An arginine flanked by two more arginines marks one edge of the site on this DUF6916 domain-containing protein from Alphaproteobacteria. Beyond that positively charged loop lie strands bearing aromatic and aliphatic side chains. The binder is a helical miniprotein of 94 residues. Every structure and binding outcome here comes from computation, and none from experiment.

Target sequence: MNERLLQIEDFKPHVGEIVRFKGTRFAFPLDRIISDRRRLPKGAKRRPFILIFRGAKEREHLPDGIYECEIEGGPTHQIYVNPIHTPEPEWQEYQAVFT

Starting binder: SRVAVRIILDFVVRQFPDVVSDDEVDRALDADDDAVRALIRRVRRKARRSRSSRYRYRYRRLRSYVKGVAKQPNGAPSDPDDEALARAILRLLR

At the start, the binder's first helix rests on the target's Pro41, Gly43, Ala44 and Pro48, while Asp22 in its second helix pairs with target Arg38. Its fourth helix and the following loop cover the target's strands around Tyr80 and Val97. Each variant is made from the working design, the best so far, and judged against it. All changes are to the binder.

With R60L, in the fourth helix, binding is predicted to improve. Arginine and leucine both pack against the target's His85. Leucine may suit the face of that ring better, offering a compact nonpolar surface without a long, flexible, charged side chain. R60L enters the working design.

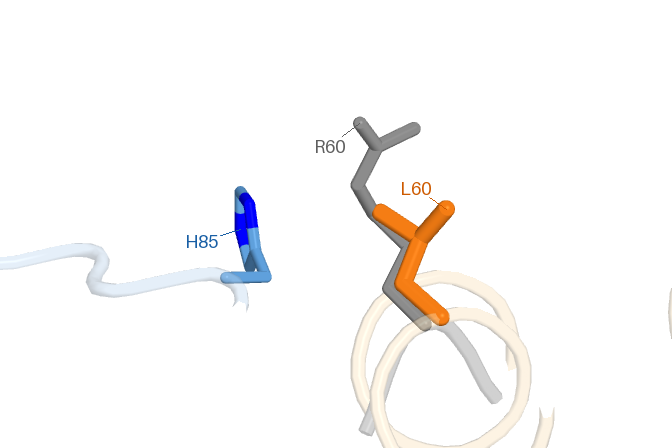
R60L beside target His85, with the old side chain in gray, the new one in orange and target residues in blue. Here and below, any dashes link polar atoms that lie close in one sampled model; the text counts only contacts that most of the models share.

Predicted affinity after A76Y, in the loop beyond the fourth helix, stays about level. Alanine only grazes the target's Leu5, Arg46 and Thr99, whereas tyrosine packs against Leu5 and Thr99. Binder Ile7 also picks up target Pro41. The extra contact brings no evident benefit, and alanine stays.

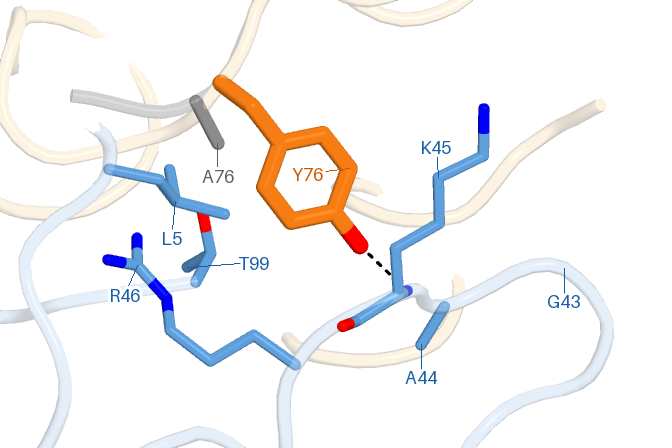
A76Y among target Leu5, Arg46 and Thr99.

The D81A variant is modelled as neither stronger nor weaker. This position in the fifth helix makes no lasting contact with the target as either residue, so its charge probably matters little to recognition. Binder Ile7 again gains target Pro41, but the change is not kept.

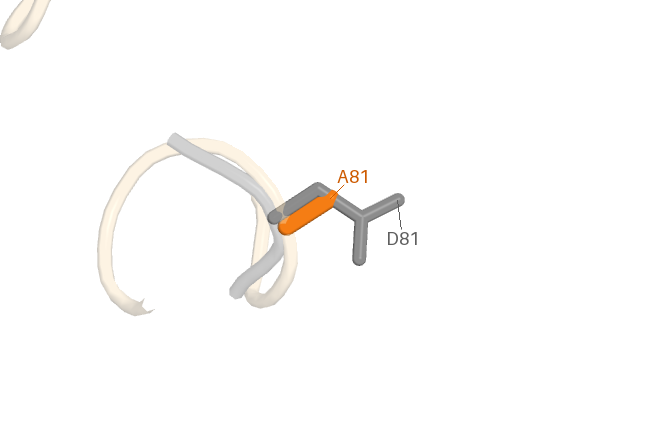
D81A, with no target residue near enough to be drawn.

Swapping in V3L, early in the first helix, gives a weaker predicted binder. Valine lies against the target's Gly43 and Ala44, while leucine meets Pro41 and Pro48 instead. The shorter side chain seems to fit this turn of the target's loop more closely, and valine is retained.

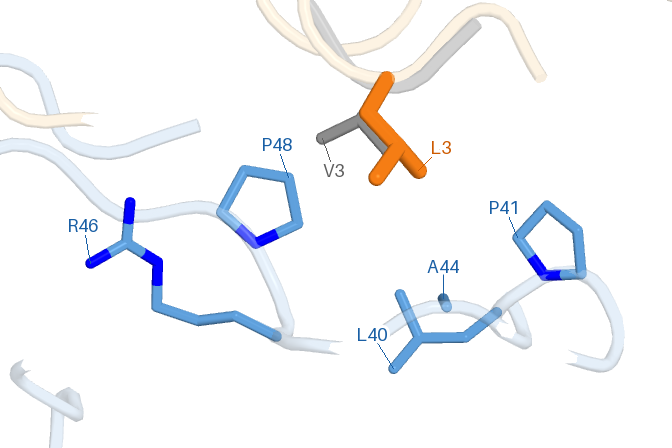
V3L near target Pro41, Ala44 and Pro48, with the old binder laid onto the new pose.

G68F, in the fourth helix, is computed to reduce affinity sharply. Glycine sits in faint contact with the target's Tyr80, Asn82, Gln95 and Val97. With phenylalanine, no reliable arrangement of the complex emerges. The helix probably passes too close to the strands to admit a ring, so glycine remains.

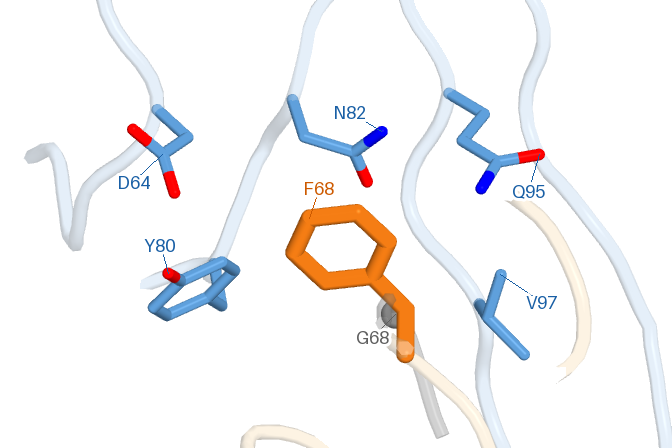
G68F facing target Tyr80, Asn82, Gln95 and Val97.

If L60T is made, binding is expected to suffer. Threonine still touches the target's His85, but one helical turn away, binder Ser64 loses a backbone hydrogen bond to target Asn82. Being smaller, more polar and less favorable to a helix, threonine may support this stretch less well. Leucine stays.

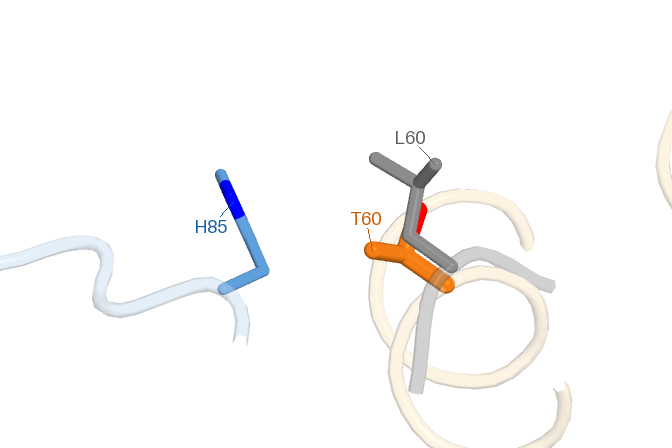
L60T beside target His85.

Computed affinity following D26P and K67M together is essentially maintained. In the second helix, proline gives up the salt bridge from binder Asp26 to target Arg39. In the fourth, methionine packs on target Asn82, which lysine only brushed along with Asp64 and Tyr80. Binder Arg14 also comes to rest on target Asp36. A loss and a gain may cancel, though the pair cannot show this, and neither change is kept.

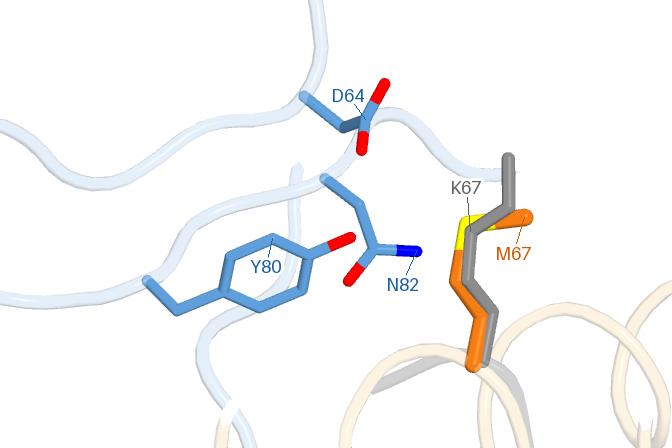
K67M near target Asp64, Tyr80 and Asn82.

The Y57T variant is about equal to the working design in predicted binding. In the fourth helix, tyrosine covers the target's His85 and Pro87, and threonine reaches only His85. The proline contact appears dispensable, but with nothing gained, tyrosine remains.

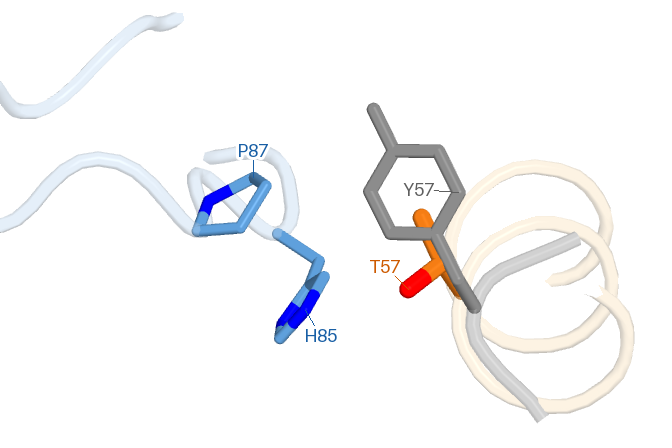
Y57T beside target His85 and Pro87.

Introducing G68L leaves a far weaker binder in the prediction. Where glycine skims the target's strands, leucine yields no trustworthy pose. An aliphatic side chain fares as poorly as the ring, which suggests a lack of room. Glycine is kept.

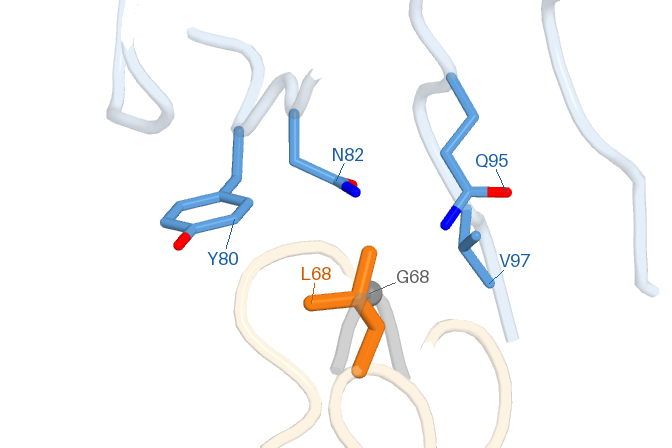
G68L facing target Tyr80, Asn82, Gln95 and Val97.

V13A and R14E, made together in the first helix, are predicted to enhance affinity. Binder Arg14 formed a salt bridge with target Asp36 but lay close to the like charge of Arg38. Glutamate instead pairs with target Arg37, packs against Arg37 and Arg38, and hydrogen bonds to the Arg38 backbone. Alanine just reaches Arg38, where valine had no steady contact.

Binder Ile7 also gains a backbone hydrogen bond to target Arg37 and packing on Pro41, and binder Asp22 settles against target Arg39. Matching an acid to the arginine loop is a plausible explanation, although neither change is tested alone. Both enter the working design.

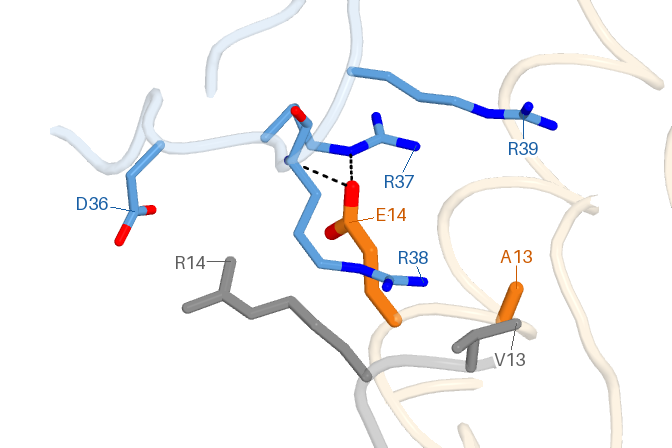
R14E and V13A beside target Asp36, Arg37, Arg38 and Arg39.

With E14Q and L60I combined, binding is expected to be severely compromised. Glutamine holds none of the glutamate's contacts with target Arg37 and Arg38, and binder Ile7, Asp10 and Asp22 lose contacts with the same loop. Isoleucine still packs on target His85. The pattern points toward the missing charge, but isoleucine may share the responsibility. Both changes are dropped.

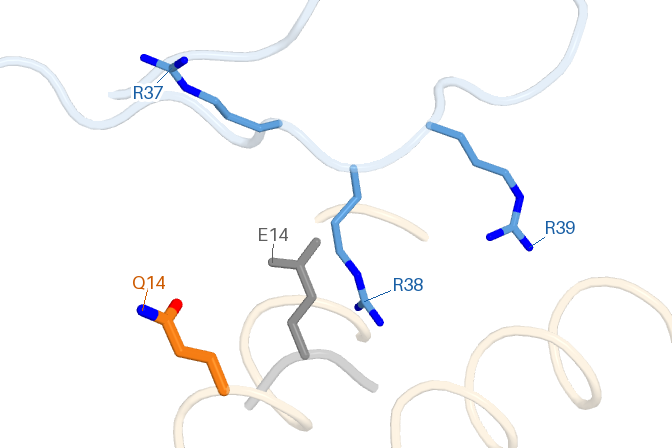
E14Q beside target Arg37, Arg38 and Arg39.

Modelled affinity after V3T and F11V, both in the first helix, falls steeply. Threonine only skims the target's Pro41, Lys42 and Ala44, where valine packed on Gly43 and Ala44. At position 11, phenylalanine lay against target Arg37, while valine scarcely reaches Arg38. Binder Ile7 and Glu14 lose their hold on Arg37 too. Either change could loosen the helix, and neither is adopted.

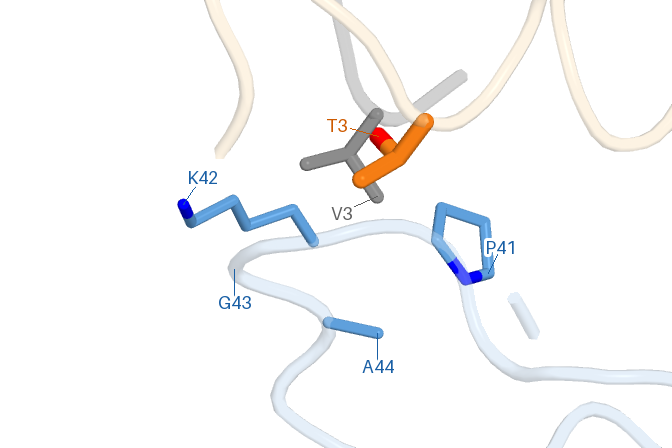
V3T near target Pro41, Lys42, Gly43 and Ala44.

The K71P variant is, by prediction, much the weaker binder. At the end of the fourth helix, lysine forms a salt bridge with target Asp64 and packs on Tyr80. Proline does neither, the binder shifts on the target, and first-helix contacts with the arginine loop are lost. Proline may distort the backbone as well as removing the charge. Lysine stays.

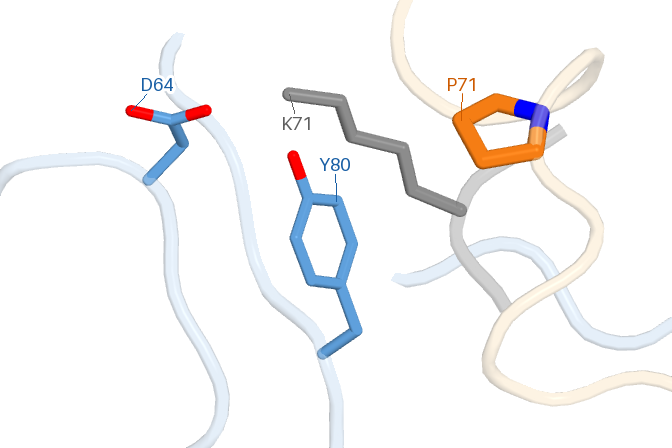
K71P near target Asp64 and Tyr80.

Swapping in D26N weakens predicted binding greatly. Asparagine loses the salt bridge to target Arg39, and binder Ile7 and Glu14 lose contacts with target Arg37 and, for Ile7, Pro41. Yet D26P removed the same bridge without net harm. That variant also carried K67M and preceded Glu14, so the value of the charge may depend on its surroundings. Aspartate is retained.

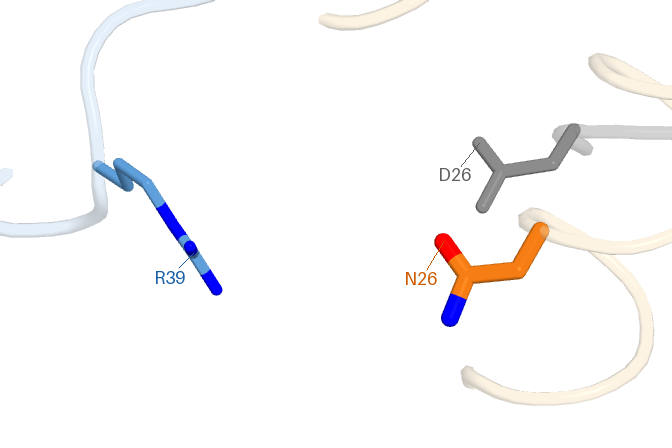
D26N beside target Arg39.

A76G is computed to enhance affinity strongly. Alanine in this working design packs on target Leu5, while glycine only brushes Arg46 and Thr99. Nearby, binder Gln72 gains a hydrogen bond to the backbone of target Val97. Since tyrosine was tolerated here, simple crowding is an unlikely explanation. Glycine may instead allow a backbone shape that seats the loop better. A76G joins the working design.

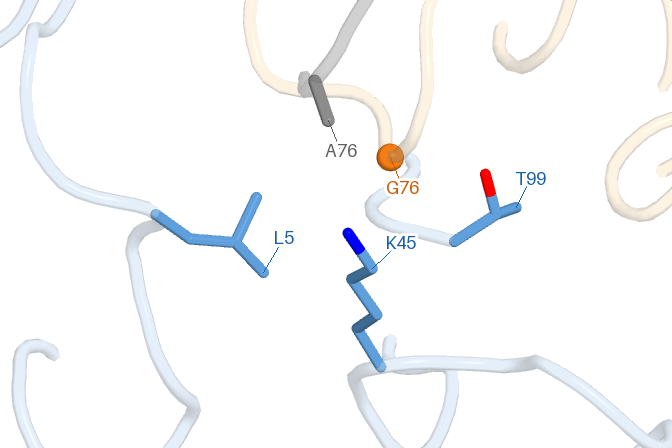
A76G near target Leu5, Lys45 and Thr99.

If G68K is made, binding is expected to deteriorate badly. Lysine replaces glycine's light touch on the target's strands, and again no dependable pose results. Even a flexible, charged side chain apparently finds no room, despite the target's Asp64 nearby. Glycine remains.

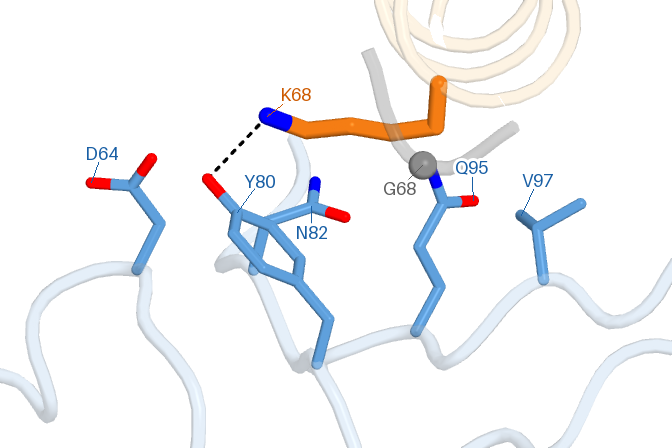
G68K facing target Asp64, Tyr80, Asn82, Gln95 and Val97.

Predicted affinity following F11V alone decreases sharply, so this change needs no help from V3T to do damage. Valine still touches target Arg37, but lacks an aromatic face to lay against it. Farther off, binder Gln72 loses its hydrogen bonds to the backbone of target Tyr80 and Val97. Binder Arg61 gains one to the backbone of target His85 but approaches the like charge of Arg32. The local contacts do not explain these distant effects. Phenylalanine stays.

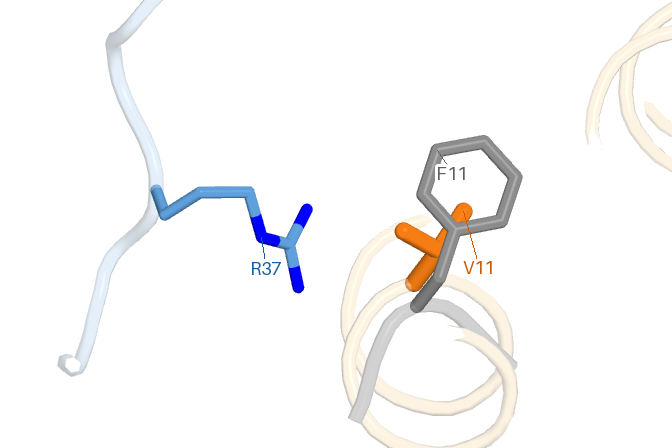
F11V beside target Arg37.

The Q72W variant is the weaker binder in the model. Just past the fourth helix, glutamine hydrogen bonds to the backbone of target Tyr80 and Val97 and packs on Tyr80 and Phe98. Tryptophan only grazes Ile66 and Tyr80. New contacts from binder Lys67 to target Asp64, and from binder Asn74 to Tyr80, do not make up the difference. Glutamine's amide, able to both donate and accept hydrogen bonds, probably suits the exposed backbone better, and it is kept.

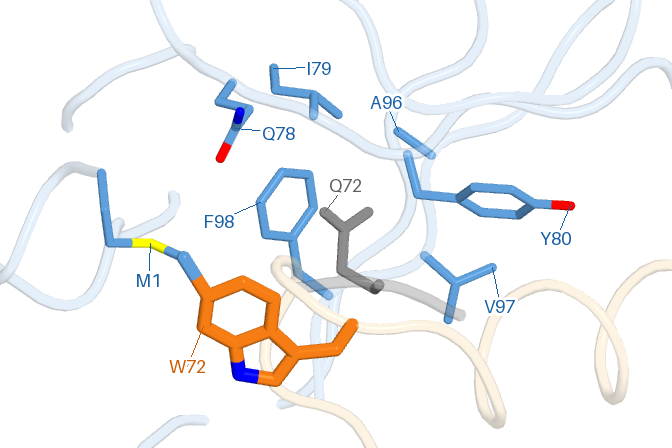
Q72W among target Ile79, Tyr80, Val97 and Phe98.

The best design overall carries V13A, R14E, R60L and A76G. It is predicted to bind far better than the starting binder, with a confidently modelled interface.

Final binder: SRVAVRIILDFVAEQFPDVVSDDEVDRALDADDDAVRALIRRVRRKARRSRSSRYRYRYLRLRSYVKGVAKQPNGGPSDPDDEALARAILRLLR

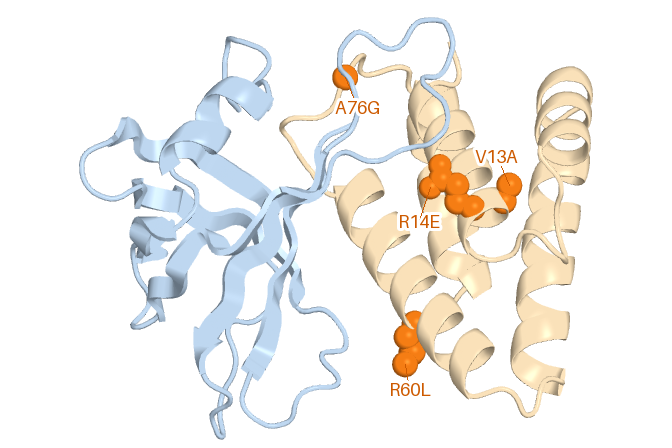
The final complex, with the target in pale blue, the binder in pale orange and the side chains that differ from the start as orange spheres.

Against the target's Arg37, Arg38 and Arg39, the predictions favor an acidic binder surface. Glu14, introduced with Ala13, and Asp26 belong here, alongside Asp10 and Asp22, and the variants that replace Glu14 or Asp26 with an amide fare poorly. Position 11 favors an aromatic ring over valine, and position 3 favors valine over leucine beside target Gly43 and Ala44.

Along the target's strands, the predictions favor a close approach: glycine at binder position 68, lysine rather than proline at 71 beside target Tyr80, and glutamine at 72 to bond with the target's backbone. Glycine is preferred at 76, and leucine at 60 against target His85. Positions 57 and 81 tolerate the smaller residues tried. The things to avoid are bulk at 68 or 72 and the loss of acidic or aromatic partners for the arginine loop.